# Substitutions in a nanobody modeled against a UPF0250 protein

The target is the UPF0250 protein GCM10007876_29280 from Oceanospirillaceae.

Target sequence: MQNQEPPKIEFPCPGYPIKVLGENAHDFQDFVIETLRGLMPEDDIDLLGMRSAPSRNGRFLSITVKIVAQSEGHLSTIHETFMSSSRVRMVL

Starting nanobody, numbered sequentially along the chain: QVQLVETGGGLVQPGGSLRLSCTASGFTGNINLMTWYRQAPGKQRELVAVIMVENNKPNYTDSVRGRFTISRDNTKNMVYLQMNSLKPEDTAVYYCNVGANRSWGQGTQVTVSS

Structure prediction before any mutation:
């Protein structure tokens, strides 16, 4: 019965938040940055605003970063690329 | 310093196949991805396929999924794109990239005649 449509995102969408969760390794943030650099121009990544946070037990690291998303297909490709890596648990 | 050389393009009829190759040299640092992009006349360069270096897992844009296959030489710096069931809309200059999207080769022209 309930058919609530989410707000539509207009593209290009600056400031689009991506969160990548993975096992807490010393180079995990660098991995996220270098993967994004392969998928978009560097100016489309808010590196200065990037945040990392370990999980409560320290096992995982969450990297949050804003990007300029170009399309739903672009977001799908980013999501699938990160999820293909054994280092990544979740992308939000 | 990264040097990229794309080869394998050509003229082909709809439904045909081509295999593109890319040799990369001169790069330093960590490379997470190897990619193919394409640029049709009057359009922006667009992502076509990526392959994750750690495990050779590929990903594709929807327009080529099921028709194109990206792969790499497991020893180093070569990446390939097998293109099957080619369509006129695949006509473009194809470029490979390794790393952060900062250097481009001359590309290789693919033309699918209609």
């Amino acid at each position: 019965m309930q058919n609530q449509e989410p707000p539509k995102i207009e593209f290009p969408c600056p400031g689009y938040p991506i969160k990548v969760l993975g096992e807490n390794a010393h180079d995990f943030q660098d991995f996220v940055i270098e993967t994004l650099r392969g998928l978009m121009p560097e100016d489309d990544i808010d590196l200065l605003g990037m945040r990392s946070a370990p999980s409560r037990n320290g096992r995982f690291l969450s990297i949050t970063v804003k990007i300029v998303a170009q399309s739903e297909g672009h977001l799908s490709t980013i999501h699938e690329t990160f999820m293909s890596s054994s280092r990544v648990r979740m992308v939000l | 310093q990264v040097q990229l050389v794309e080869t394998g393009g050509g003229l082909v009829q709809p439904g045909g196949s081509l295999r593109l190759s890319c040799t990369a040299s001169g790069f330093t640092g960590n490379i997470n991805l190897m990619t193919w992009y394409r640029q049709a006349p009057g359009k922006q360069r667009e992502l076509v396929a990526v392959i994750m270096v750690e495990n050779n897992k590929p990903n594709y844009t929807d327009s080529v999924r099921g028709r194109f296959t990206i792969s790499r030489d497991n020893t180093k710096n070569m990446v390939y794109l097998q293109m099957n069931s080619l369509k006129p809309e695949d006509t473009a200059v194809y470029y490979c990239n390794v790393g952060a999207n900062r250097s481009w080769g001359q590309g290789t022209q693919v033309t699918v005649s209609s």

The complexes described here are computed models, and every binding outcome is a prediction drawn from them, not a measurement.

## Round 1: Asn55 to Met

Changing the binder's Asn55 to Met, in CDR2, gives a predicted loss. The asparagine hydrogen-bonds to the backbone of target Ser84, where a helix gives way to a loop. Methionine has no side-chain donor and only grazes target Ser84, Ser85 and Ser86, so the missing bond is a likely cause. The starting design remains the running best.

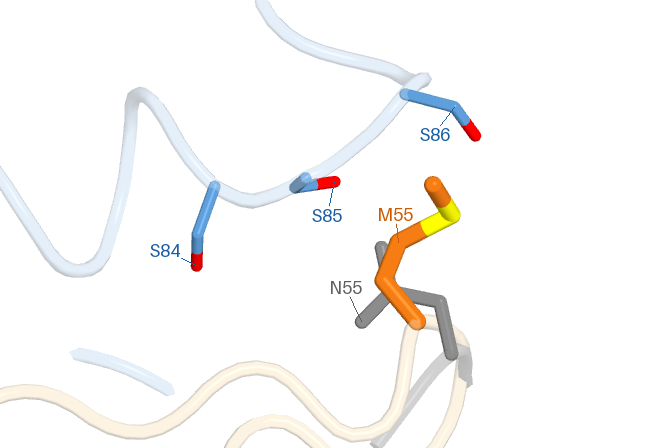
Asn55 to Met near target Ser84, Ser85 and Ser86, with the old side chain gray, the new one orange and target residues blue. Dashes in these pictures mark polar contacts in a single prediction; the text follows the consensus of the predictions, so the two can differ.

## Round 2: Leu33 to Phe

In CDR1, Leu33 to Phe brings a predicted loss. The leucine rests against Gly38 and Leu39 of a target helix, whereas the ring lies against target Thr35 and Gly38. The binder also loses hydrogen bonds from Asn32 to target Thr35 and from Glu54 to target Ser85, along with the contact between Met52 and target Thr81. Such scattered changes suggest that the larger side chain disturbs how the binder sits.

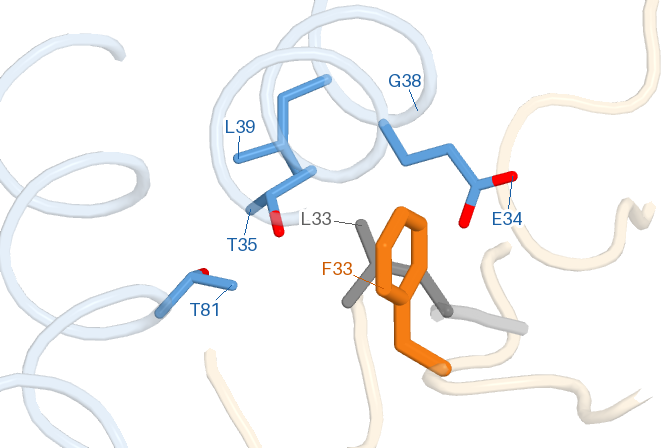
Leu33 to Phe among target Thr35, Gly38, Leu39 and Thr81.

## Round 3: Asn56 to Asp

Asn56 to Asp, in CDR2, leaves predicted binding about where it was, and is not kept. Neither side chain holds a lasting contact with the target, which probably explains why the charge is tolerated. Elsewhere, binder Leu33 slips off target Leu39 and binder Arg102 approaches the like-charged target Arg37, at no evident net cost.

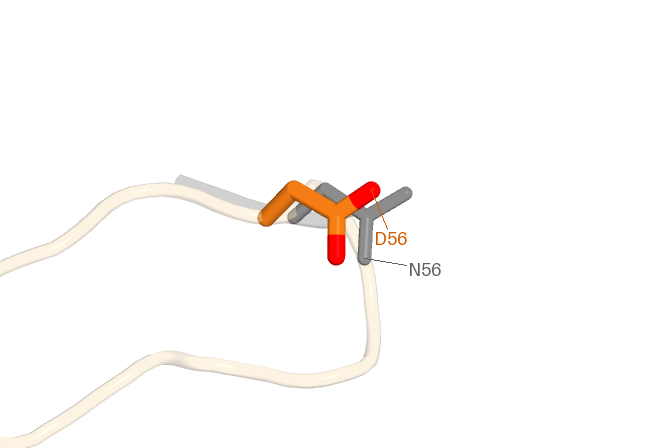
Asn56 to Asp, with no target residue near enough to draw.

## Round 4: Leu33 to Gln

A large predicted loss follows from Leu33 to Gln. The variant cannot be placed reliably on the target, so there are no new contacts to read. A polar amide is plausibly a poor partner for target Gly38 and Leu39, since it would shed water with little chance of replacing those hydrogen bonds.

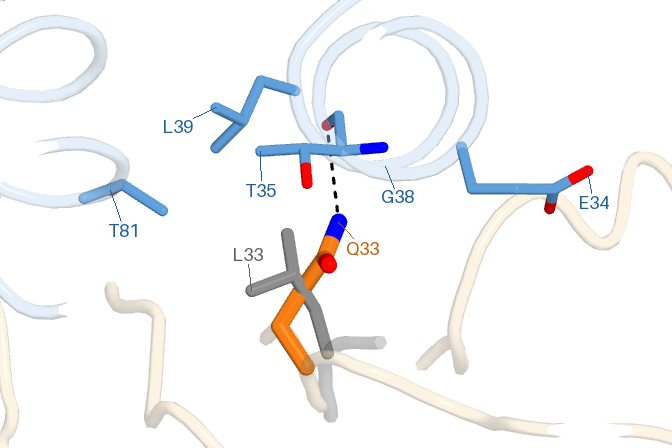
Leu33 to Gln beside target Thr35, Gly38 and Leu39.

## Round 5: Glu54 to Asp

Shortening CDR2's Glu54 to Asp results in a predicted loss. The glutamate hydrogen-bonds to Ser85 and Ser86 in a target loop, including the backbone of Ser86, and also lies against Ser85. Aspartate carries the same charge but only brushes the two serines. Being one methylene shorter, it appears to lack the reach for these bonds.

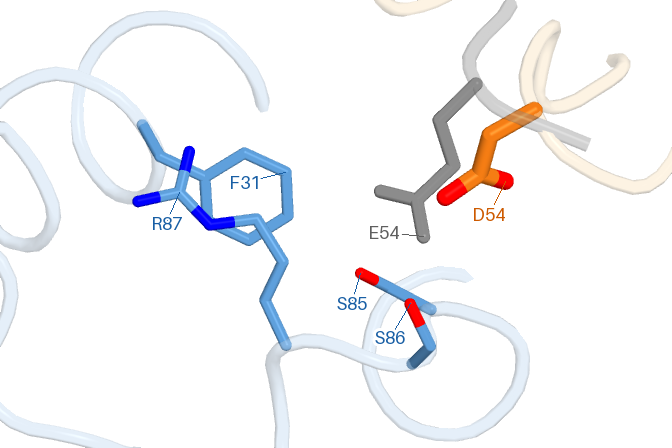
Glu54 to Asp near target Ser85, Ser86 and Arg87.

## Round 6: Gly99 to Gln

With Gly99 to Gln in CDR3, the prediction is essentially unchanged. The glycine makes only glancing contact with target Arg37 and Gly38, while the glutamine settles against target Glu34. There seems to be room for a side chain here, but the added contact brings no clear benefit, and glycine stays.

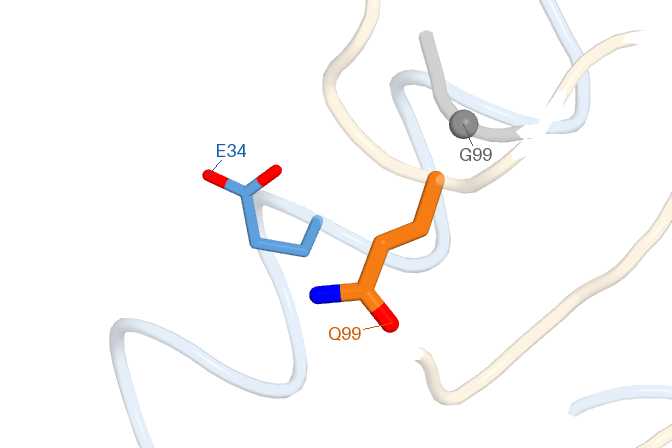
Gly99 to Gln next to target Glu34.

## Round 7: Asn59 to Asp

Asn59 to Asp, in CDR2, produces a large predicted loss. The asparagine lies against Glu80 on a second target helix and hydrogen-bonds to it. With aspartate, no dependable complex emerges. The two side chains are nearly the same shape, so the likely trouble is that a hydrogen-bond donor has become a negative charge facing another carboxylate.

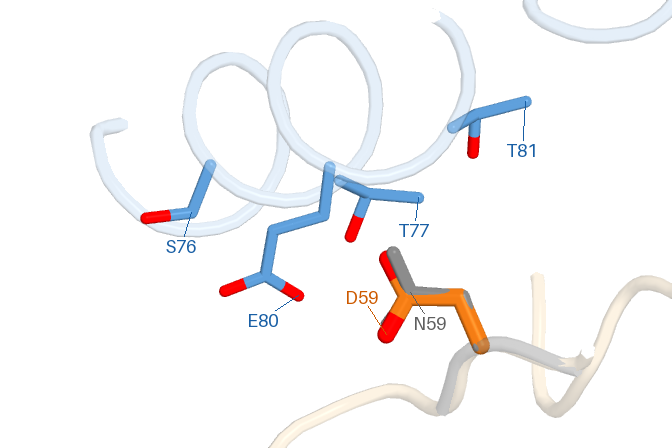
Asn59 to Asp, overlaid on the earlier design's pose, near target Thr77, Glu80 and Thr81.

## Round 8: Asn59 to Tyr

For Asn59 to Tyr, the result is a predicted loss. The tyrosine touches more of the target than asparagine does, covering Glu80, Thr81 and Ser84 and hydrogen-bonding to the backbone of Glu80. However, the salt bridge from framework Arg65 to target Glu80 disappears, as does the packing of binder Leu33 against target Leu39 and binder Glu54 against target Ser85. The bulky ring may win its contacts at the expense of others.

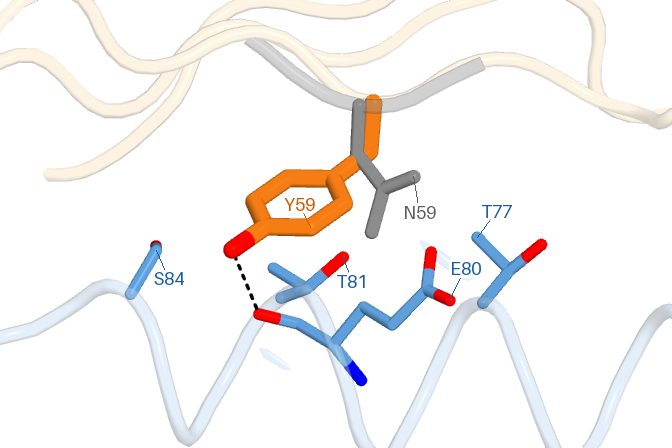
Asn59 to Tyr beside target Glu80, Thr81 and Ser84.

## Round 9: Asn59 to His

Asn59 to His comes out level in predicted binding, so asparagine is retained. Histidine leans on target Glu80 and Thr81 and hydrogen-bonds to target Ser84 in place of Glu80. The binder's Arg65 salt bridge survives, though its Arg102 moves near target Arg37. This smaller ring appears to fit, trading one polar contact for another.

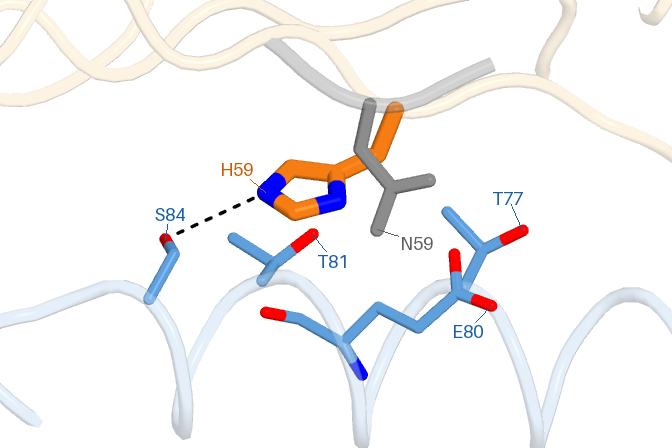
Asn59 to His near target Glu80, Thr81 and Ser84.

## Round 10: Asn32 to Tyr

Back in CDR1, Asn32 to Tyr yields a predicted gain and becomes the running best. The asparagine touches target Phe31 and hydrogen-bonds to its backbone and to target Thr35. Tyrosine gives up both bonds, but lies against target Phe31 and Glu34 and reaches a new hydrogen-bond partner, Asp27, in a target loop. A broad ring tipped with a hydroxyl seems well suited to a patch that offers both an aromatic neighbor and a carboxylate.

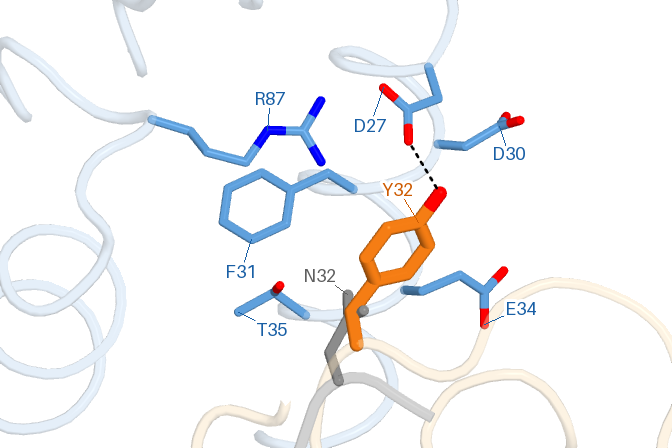
Asn32 to Tyr among target Asp27, Phe31, Glu34 and Thr35.

## Round 11: Met52 to Ser

Met52 to Ser, in CDR2, registers a predicted loss against the Tyr32 design. In the running best, the methionine spans target Phe31 and Thr81, one on each helix, whereas serine just skims target Ser84. Binder Leu33, Tyr37 and Asn59 pick up other contacts, but binder Tyr32 loses target Asp27 and binder Arg65 loses target Glu80. The long nonpolar side chain probably fills a space that helps hold the whole interface in position.

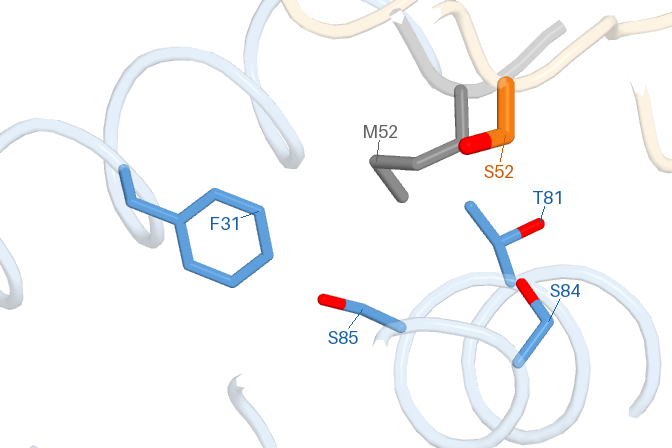
Met52 to Ser near target Phe31, Thr81 and Ser84.

## Round 12: Ala100 to Asn

Little changes in the prediction when CDR3's Ala100 becomes Asn, and the substitution is set aside. In the running best, the alanine's backbone hydrogen-bonds to target Glu34, while the asparagine only lightly meets target Glu34 and Arg37. That bond apparently contributes little, or its removal is offset in a way the contacts do not show.

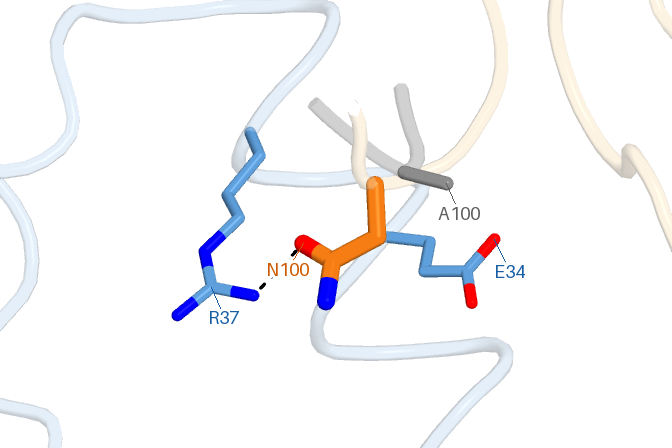
Ala100 to Asn beside target Glu34 and Arg37.

## Round 13: Lys57 to Ser

Lys57 to Ser, in CDR2, delivers a predicted gain and joins Tyr32 in the running best. The lysine rests against target Ser84, which the serine hardly reaches, so the contacts do not account for the improvement. One possibility is that confining a long, flexible, charged side chain costs more than its contact returns.

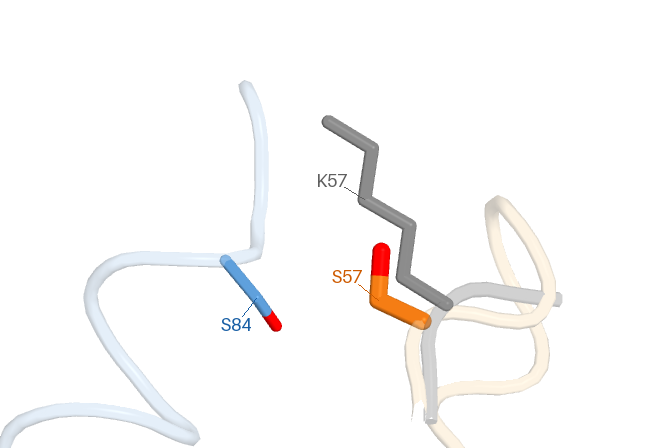
Lys57 to Ser next to target Ser84.

## Round 14: Tyr32 to Asn

Reverting Tyr32 to Asn, with Ser57 now present, causes a large predicted loss. Asparagine touches target Glu34 and regains its bond to target Thr35, but the tyrosine's contacts with target Asp27 and Phe31 are gone. Binder Met52 also leaves target Phe31, and the binder's own Thr35 leaves target Gly38. Added contacts from binder Leu47, Asn59 and Ala100 evidently do not compensate, which supports the tyrosine's importance in a second background.

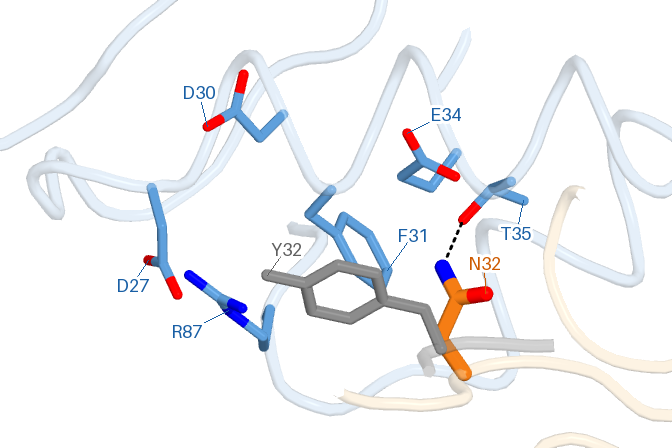
Tyr32 to Asn near target Asp27, Phe31, Glu34 and Thr35.

## Round 15: Leu33 to Phe

Leu33 to Phe, now alongside Tyr32 and Ser57, gives a large predicted loss. The leucine here nestles against target Thr35, Gly38 and Leu39, while the phenylalanine variant finds no trustworthy placement. Taken with rounds 2 and 4, this suggests that the site needs both the nonpolar character of leucine and its more compact shape.

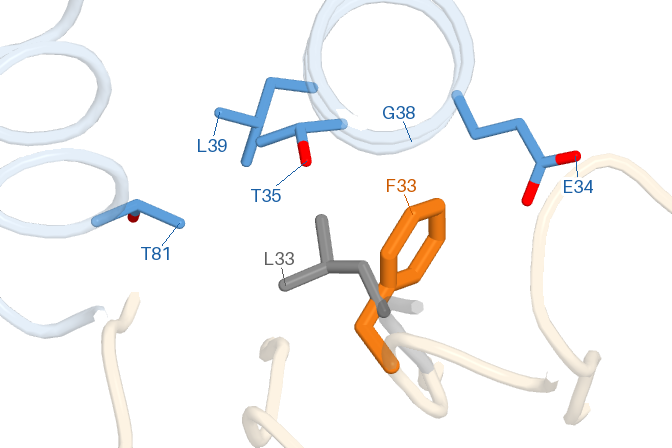
Leu33 to Phe in the updated binder, beside target Thr35, Gly38 and Leu39.

## Round 16: Asn59 to Ile

A predicted gain comes with Asn59 to Ile, which is carried into the running best. Isoleucine exchanges the hydrogen bond to target Glu80 for close packing against target Glu80 and Thr81, although binder Leu33 and Thr35 both lose touch with target Gly38. The nonpolar parts of those glutamate and threonine side chains may suit a compact hydrocarbon, which has neither the charge of aspartate nor the bulk of tyrosine. Those earlier substitutions were made in the starting design, so the comparison is indirect.

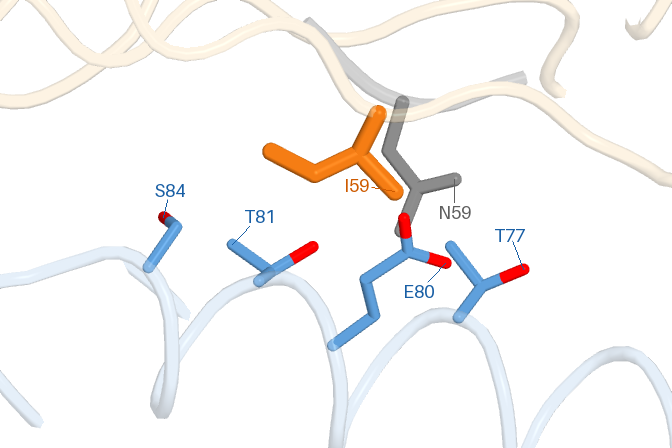
Asn59 to Ile near target Thr77, Glu80 and Thr81.

## Round 17: Tyr32 to Glu

Replacing Tyr32 with Glu leads to a large predicted loss. The variant has no credible modeled position on the target. Glutamate removes the ring that lay against target Phe31 and would bring a negative charge toward target Asp27, Asp30 and Glu34. Lost packing and repulsion probably both contribute.

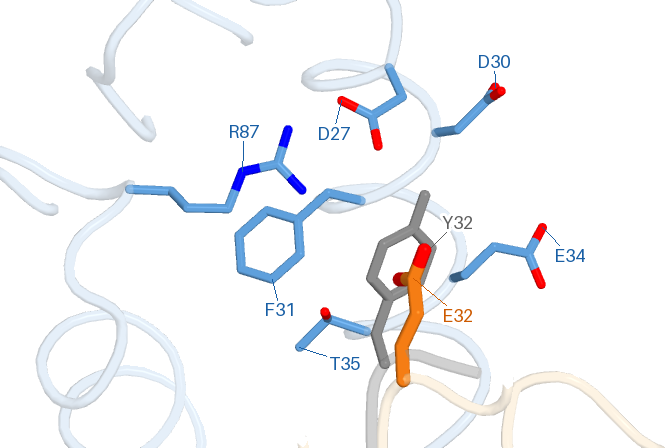
Tyr32 to Glu, overlaid on the earlier design's pose, near target Asp27, Asp30, Phe31 and Glu34.

## Round 18: Arg102 to Ser

Arg102 to Ser, in CDR3, makes no appreciable difference to predicted binding. The arginine sits close to target Arg37, and serine removes that pairing of like charges without forming a stable contact of its own. Any repulsion is presumably weak, perhaps screened by solvent, and the running best keeps its arginine.

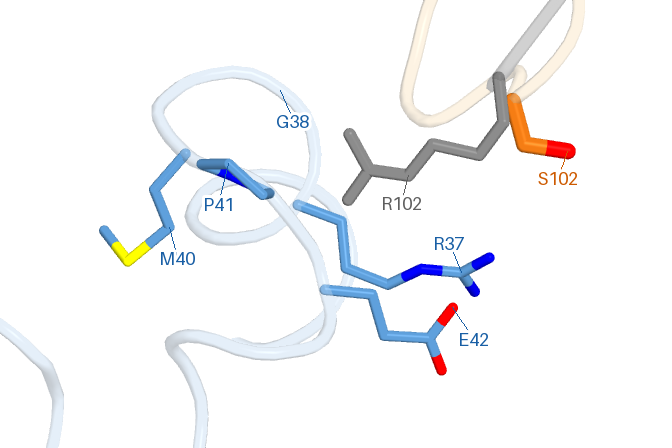
Arg102 to Ser near target Arg37, Gly38 and Glu42.

## The final design and what the target favors

The best design overall comes from round 16 and carries Asn32 to Tyr, Lys57 to Ser and Asn59 to Ile. It shows a large predicted gain over the start, and its interface is modeled with confidence.

Final sequence: QVQLVETGGGLVQPGGSLRLSCTASGFTGNIYLMTWYRQAPGKQRELVAVIMVENNSPIYTDSVRGRFTISRDNTKNMVYLQMNSLKPEDTAVYYCNVGANRSWGQGTQVTVSS

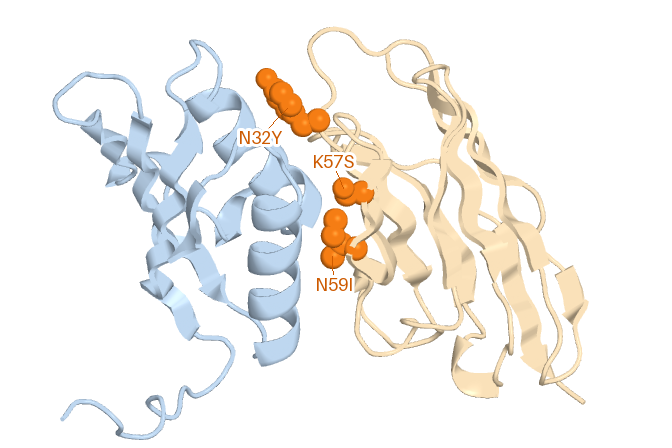
The final complex, with the target pale blue, the binder pale orange and the side chains that differ from the start as orange spheres.

The predictions favor a binder that covers two target helices with well-sized, largely nonpolar side chains. That means tyrosine at binder position 32 for target Phe31, Glu34 and Asp27, leucine at 33 for target Leu39, methionine at 52 between target Phe31 and Thr81, and isoleucine at 59 against target Glu80 and Thr81.

Around these, they favor polar groups with the right reach: binder Glu54 for target Ser85 and Ser86, and binder Asn55 for the backbone of target Ser84. Serine is preferred to lysine at binder position 57. Framework Tyr37 bonds to the backbone of target Gly38 and framework Arg65 pairs with target Glu80, though neither is tested by substitution. Binder positions 56, 99, 100 and 102 tolerate the one change tried at each.

In the binder, the predictions argue against acidic side chains at 32 or 59, a ring or a polar amide at 33, and the bulk of tyrosine at 59. They also disfavor shortening the side chains at 52 or 54, or removing the hydrogen-bond donor at 55.